Researcher: The target is HrpV, a type III secretion protein from Pseudomonas: MKQVSQKLAFYEHVAAERSAVWPVASGVTFVSRREHQDWGIALHVESLAMSPEQLRNALERRFVESDRYSDYFLFLNVQQDFVVWHASPDVEGVGDSLDDICREQLQLAGLGHLQS

The starting minibinder is: MTEETKKKIDAYLEEAKKNVEEANKEGNFFAVIYTLAKLQNDLAKYRKEFTEEDKEELKAEIRELLKQ

Predicted structure:
Amino acid sequence: MKQVSQKLAFYEHVAAERSAVWPVASGVTFVSRREHQDWGIALHVESLAMSPEQLRNALERRFVESDRYSDYFLFLNVQQDFVVWHASPDVEGVGDSLDDICREQLQLAGLGHLQS
Amino acid sequence: MTEETKKKIDAYLEEAKKNVEEANKEGNFFAVIYTLAKLQNDLAKYRKEFTEEDKEELKAEIRELLKQ
């Protein structure tokens, strides 16, 4: 799996449906991968990077703003990392859409301060 | 919402309440988070049928479950 250090390199991998990892802060990583039948972006937040209260707040935010976040899916992986998933869009020229997805994933997780 | 949808929503809420109670007895916080994430996904199927009053009631139910 290729590690990248810049968002444009990450978006190129997502658009090409190639695996990539983009660490953006301690314990916070974007992953380009397939989930079932769809390629997409997973935001992974390690359990040490989020308190139980922050996890509760993310779940509440997802529900309260469900129109905004209807295509964002929350779960815990086997390492108990908090994961925010969104499938990549099908449309060519998707760079702005991928940027919006990553921004929304961070905001849903309460990590909006990490936006570039 | 319709009576049919209300029965399904009540069943989802009852299942989630039961699973949260069991998770709390075991001290398993991650099982609580998993259960509530699943509840939200199940409720999303019926999102179009909710009035604003329905949404406020569901919000309160979910907040109560999260306090556990």

Modeller: All structures and binding effects here are model predictions, and experiments might show something different.

Researcher: Is binding better after swapping the binder's Ile33 to Arg, or not?

Modeller: Not. It's predicted to be worse, so the start remains our reference, the best design so far. Ile33, on helix 2, nestles against target Leu55, Leu59 and Leu76. The variant has no reliable pose, but those leucines probably suit a charge poorly.

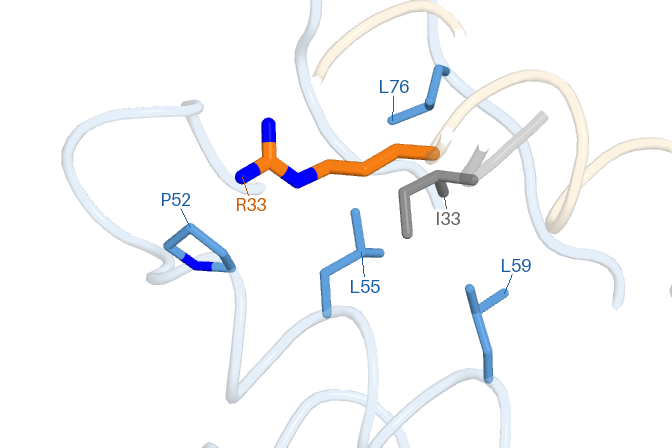
Ile33 to Arg, old side chain gray and new orange, with target Pro52, Leu55, Leu59 and Leu76 in blue. Here and below, any dashes link polar atoms that lie close in one sampled model; some don't hold up in repeat predictions, and the text doesn't count them.

Researcher: Should I expect Lys17 to Arg with Ala37 to Met to leave binding intact, or change it?

Modeller: Expect it to stay intact. Position 17, on helix 1, makes no lasting target contact either way. On helix 2, Ala37 grazes target Leu59 and Leu74, while Met presses on both, plus Phe75, Leu76 and Phe82. Binder Phe29 loses target Leu55. Neither swap is kept.

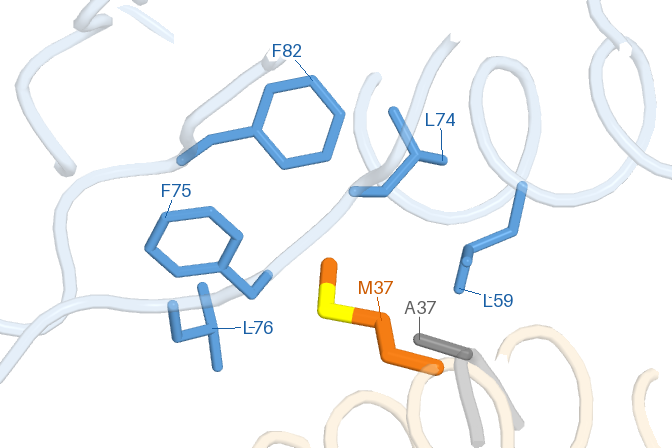
Ala37 to Met, with target Leu59, Leu74, Phe75, Leu76 and Phe82.

Researcher: In the model, does Lys59 to Tyr with Leu66 to Arg tighten or loosen the complex?

Modeller: It loosens the modelled complex, so both are dropped. On helix 3, Lys59 rests on target Val64, and Leu66 on target Arg56 and Glu60. The variant can't be placed confidently, and neither swap can be blamed alone.

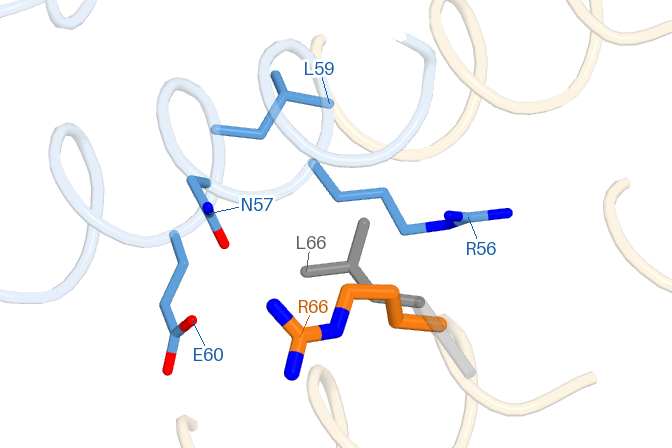
Leu66 to Arg, overlaid on the earlier pose, with target Arg56, Asn57, Leu59 and Glu60.

Researcher: If Ala37 to Met were built alone, would it beat the reference?

Modeller: Probably not; they're predicted to be even, so Ala stays. Met turns light contact with target Leu59 and Leu74 into packing and adds Phe75, to no apparent benefit.

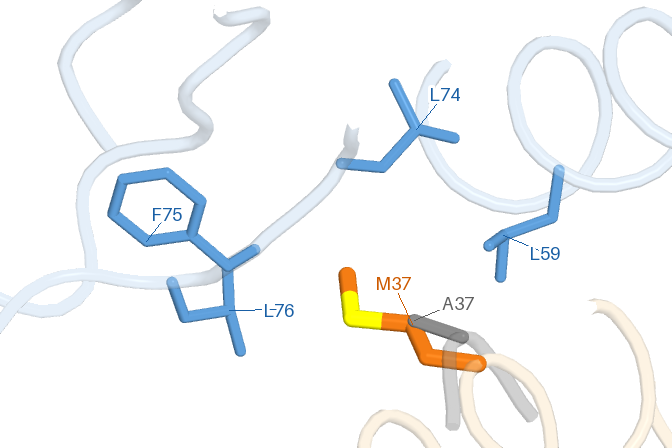
Ala37 to Met, with target Leu59, Leu74, Phe75 and Leu76.

Researcher: Is binding better after Arg63 to Gln?

Modeller: Not better; it's predicted to be about unchanged. Arg63, on helix 3, forms a salt bridge with target Glu60, whereas Gln only brushes Glu60 and Val64. The bridge seems dispensable here, though Arg stays.

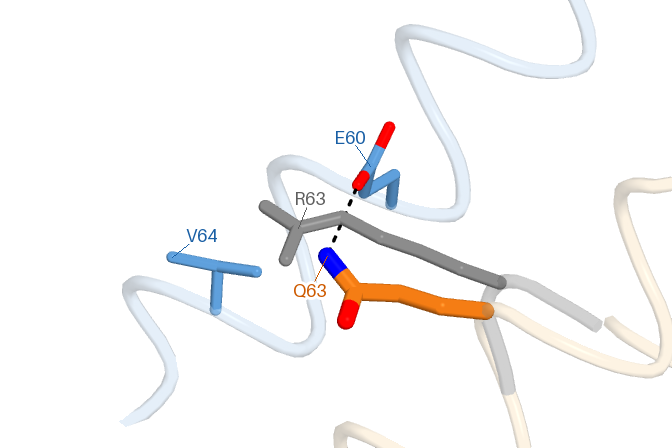
Arg63 to Gln, with target Glu60 and Val64.

Researcher: Should I expect Phe29 to Tyr with Gln40 to Trp to change binding?

Modeller: Yes, for the worse in the model, so neither is kept. On helix 2, Phe29 covers target Pro52, Leu55 and Arg56, and Gln40 meets target Arg62 and Phe63. The larger residues may crowd the interface, but there is no trustworthy pose to check.

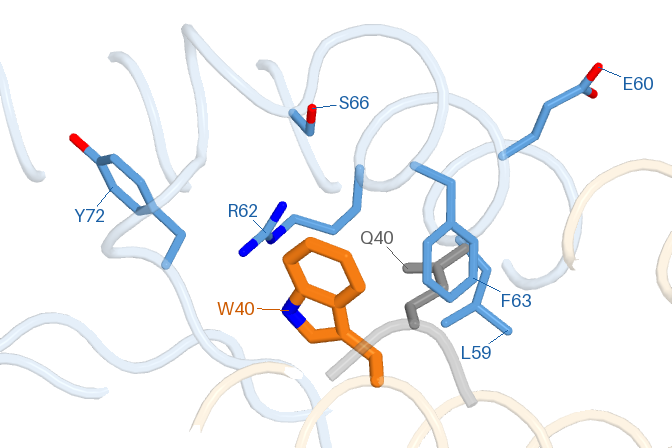
Gln40 to Trp, with target Leu59, Arg62, Phe63 and their neighbours.

Researcher: Does Arg47 to Lys tighten or loosen the complex?

Modeller: Neither; the modelled complex is about as tight. Arg47, on helix 2, skims target Ser66, Asp67 and Ser70. Lys pairs its charge with target Asp71 without evident gain, so Arg stays.

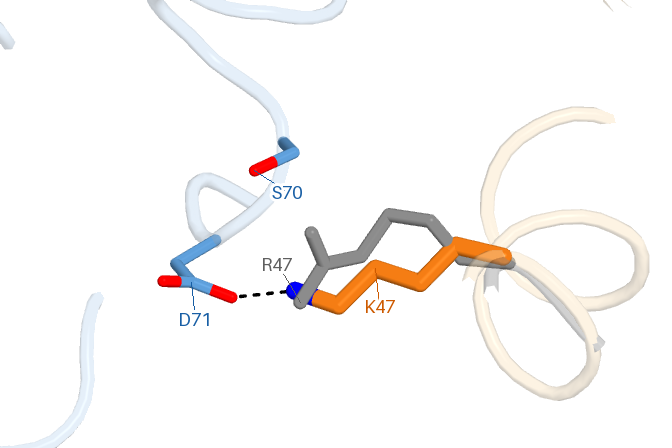
Arg47 to Lys, with the old binder overlaid on the new pose beside target Ser70 and Asp71.

Researcher: Would a variant with Leu36 to Val and Lys59 to Ile beat the reference?

Modeller: Most likely, yes, by a large predicted margin, and it becomes the reference. On helix 2, Val36 settles against target Leu59, which Leu hardly reached. Ile59 keeps target Val64 and adds Phe63. Both plausibly improve hydrophobic fit, though this step can't divide the credit.

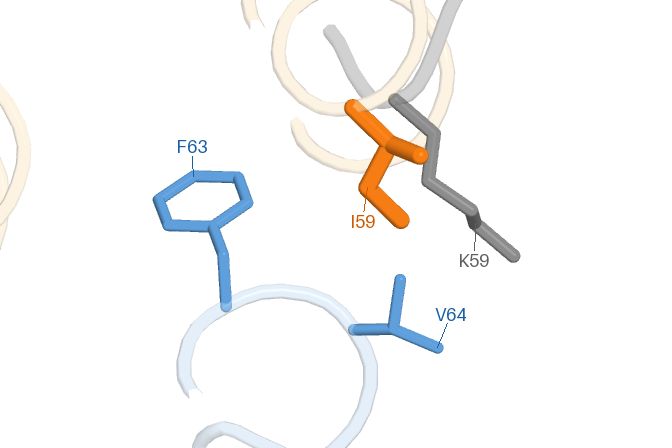
Lys59 to Ile, with target Phe63 and Val64.

Researcher: Is binding better after Asn41 to Phe, or not?

Modeller: Not. It's predicted to be far worse, so Asn stays. Asn41, on helix 2, lightly touches target Phe73 and Leu74, while the new ring leans on Phe73. Those contacts don't explain the loss.

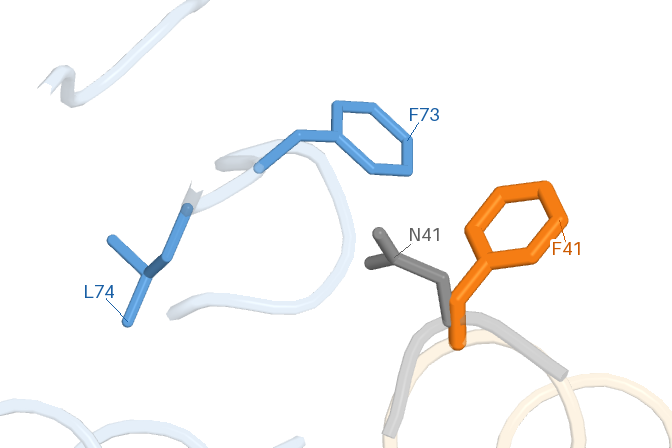
Asn41 to Phe, with target Phe73 and Leu74.

Researcher: Should Phe29 to Val with Leu43 to Phe leave binding intact, or change it?

Modeller: Change it, for the worse, the model says. Both are dropped. Val29 keeps target Pro52 but loses Leu55 and Arg56, although binder Ile33 picks up the latter. Position 43, on helix 2, meets target Phe63 either way. Shrinking position 29 may be the cost, but it isn't isolated.

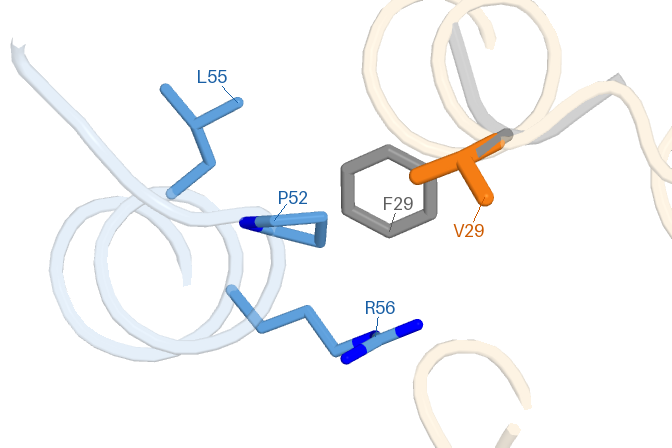
Phe29 to Val, with target Pro52, Leu55 and Arg56.

Researcher: Does Ile62 to Pro tighten or loosen the complex?

Modeller: It greatly loosens the modelled complex, so Ile stays. Both residues touch target Phe63, but binder Leu43 and Leu58 lose that ring, and Ile59 loses target Val64. Binder Val36 and Gln40 gain target Phe63 and Arg62, respectively. Proline lacks the backbone NH that helices use for hydrogen bonding, and probably distorts helix 3.

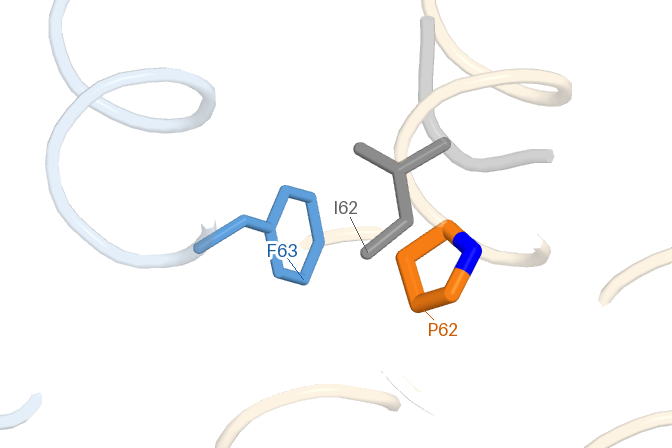
Ile62 to Pro, with target Phe63.

Researcher: If Ile33 to Tyr with Gln40 to Ala were built, would it beat the reference?

Modeller: Probably not; it's predicted to fall far short and isn't kept. Tyr33 trades target Leu76 for Arg56, and binder Phe29 loses target Pro52, Leu55 and Arg56, perhaps displaced by the new ring. Ala40 still touches target Phe63 but lacks Gln's hydrogen bond to the backbone of target Leu59. Either swap could be responsible.

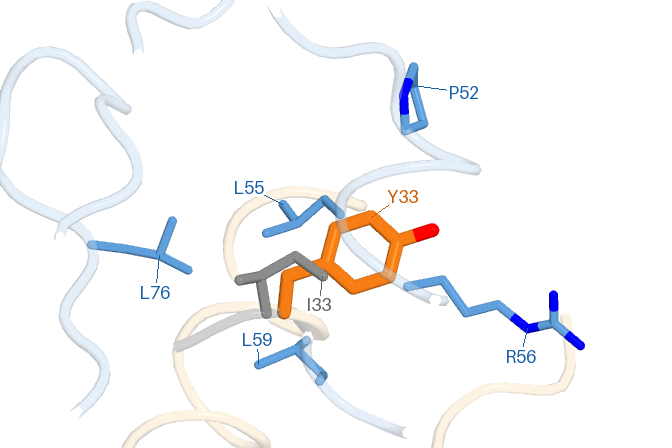
Ile33 to Tyr, with target Pro52, Leu55, Arg56, Leu59 and Leu76.

Researcher: Is binding better after Tyr34 to Ile?

Modeller: No, predicted binding is worse, so Tyr stays. Both side chains reach from helix 2 to target Leu76, leaving the difference unexplained.

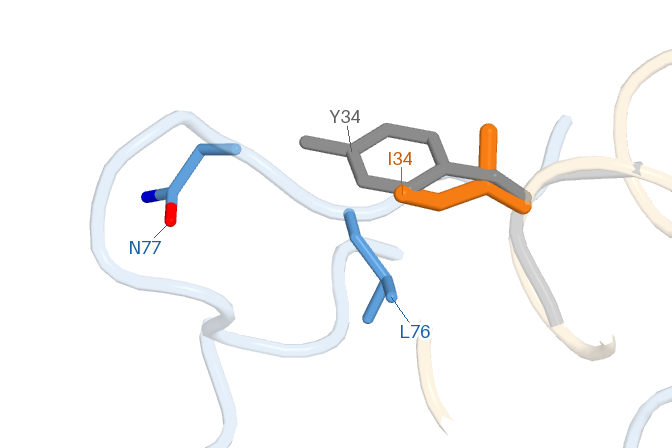
Tyr34 to Ile, with target Leu76 and Asn77.

Researcher: Should I expect Gln40 to Met to leave binding intact?

Modeller: No, expect a large change for the worse, so Gln stays. Met lies against target Leu59, Arg62 and Phe63 but gives up the backbone hydrogen bond, and binder Arg47 loses its salt bridge to target Asp67. The added packing apparently doesn't compensate.

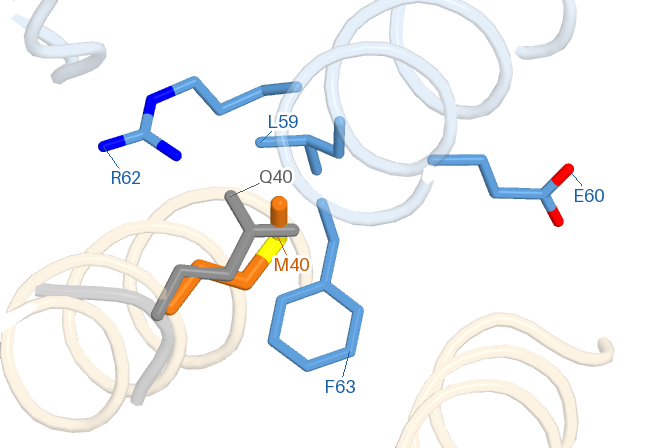
Gln40 to Met, with target Leu59, Glu60, Arg62 and Phe63.

Researcher: Does Leu58 to Phe with Arg63 to Lys tighten or loosen the complex?

Modeller: It loosens the modelled complex, and both are dropped. Position 58, on helix 3, stays against target Phe63. Lys63 touches target Glu60 without the salt bridge, while binder Ala37, Gln40 and Leu66 gain packing. Gln63 shed that bridge harmlessly earlier, so its loss is a doubtful explanation.

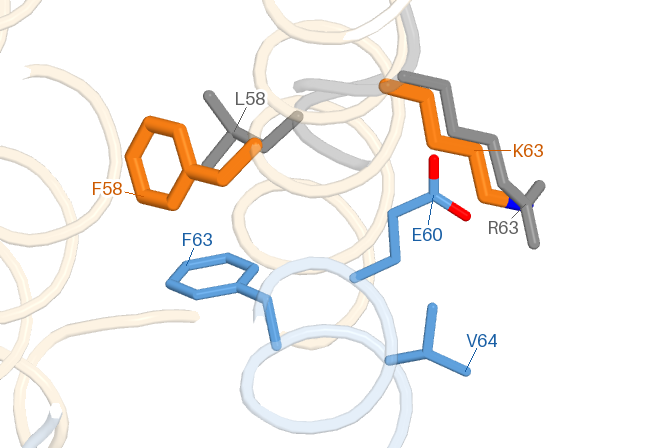
Arg63 to Lys and Leu58 to Phe, with target Glu60, Phe63 and Val64.

Researcher: Would a Gln40 to Leu variant beat the reference?

Modeller: Most likely, yes. It's predicted to be far better and becomes the reference. Leu exchanges the backbone hydrogen bond for packing against target Leu59 and Arg62 and keeps Phe63, while binder Phe29 loses target Arg56. Met reached the same residues and fared badly, so I infer that Leu's branched, less flexible shape matters beyond being hydrophobic.

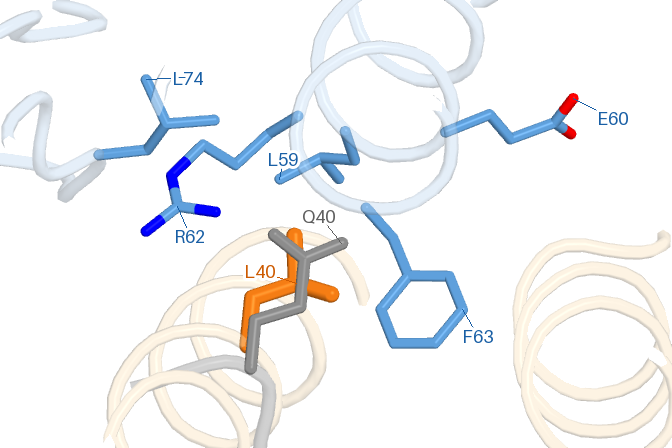
Gln40 to Leu, with target Leu59, Glu60, Arg62, Phe63 and Leu74.

Researcher: Is binding better after Ile59 to Lys, or not?

Modeller: Not. It's predicted to be worse, so Ile stays. Lys retains target Phe63 and Val64 but loses Ile's contact with Glu60. This reversal suggests that Ile59 contributed to the earlier gain, probably by suiting that largely nonpolar patch.

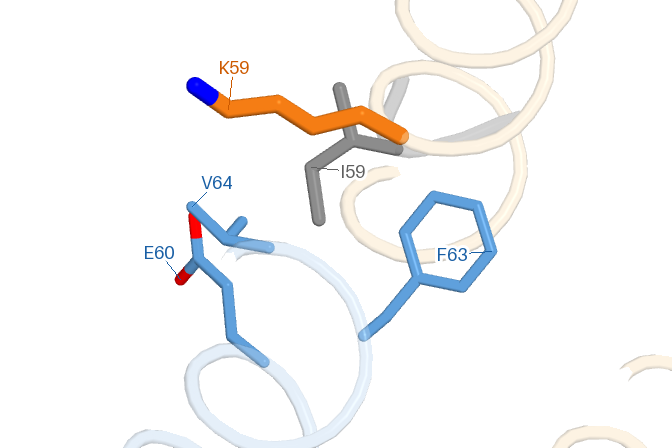
Ile59 to Lys, with target Glu60, Phe63 and Val64.

Researcher: Should I expect Phe30 to Tyr to leave binding intact, or change it?

Modeller: Leave it intact, by the prediction. From helix 2, either ring rests on target Ser47, Leu76 and Gln80. The hydroxyl seems to add little, and Phe stays.

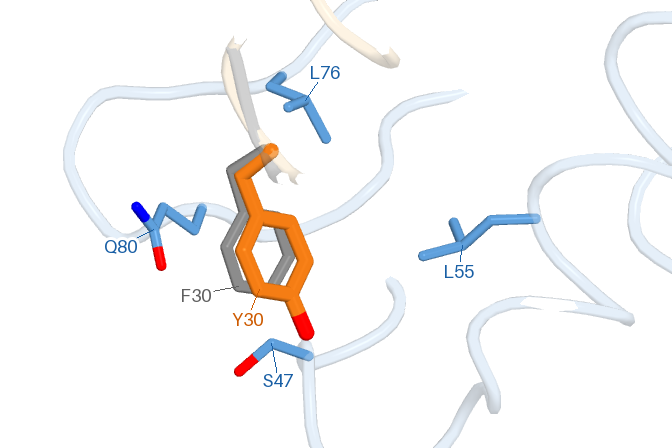
Phe30 to Tyr, with target Ser47, Leu55, Leu76 and Gln80.

Researcher: Which design is best overall?

Modeller: The one carrying Leu36 to Val, Gln40 to Leu and Lys59 to Ile. It's predicted to bind far better than the start, with a confidently modelled interface: MTEETKKKIDAYLEEAKKNVEEANKEGNFFAVIYTVAKLLNDLAKYRKEFTEEDKEELIAEIRELLKQ

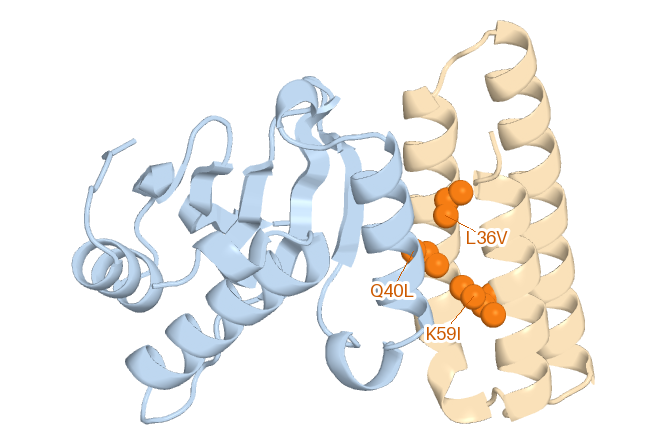
The final complex, target pale blue and binder pale orange, with side chains that differ from the start as orange spheres.

Researcher: What does this target want from a binder?

Modeller: The predictions favor well-fitted aliphatic side chains around target Leu59 and Phe63. Binder Ile33, Val36 and Leu66 cover the former, Leu43, Leu58, Ile59 and Ile62 surround the latter, and Leu40 spans both. Leu40 and Ile59 have the clearest support.

They also favor keeping aromatics at binder positions 29, 30 and 34, and Asn41, which in the final design hydrogen-bonds to the backbone of target Leu74. Binder Arg47 and Arg63 pair with target Asp67 and Glu60, though each tolerated an earlier swap.

In the binder, the predictions argue against charge at 33 or 59, Met at 40, Phe at 41 and Pro at 62. Extra contacts alone promise little, as Met37 and Met40 suggest.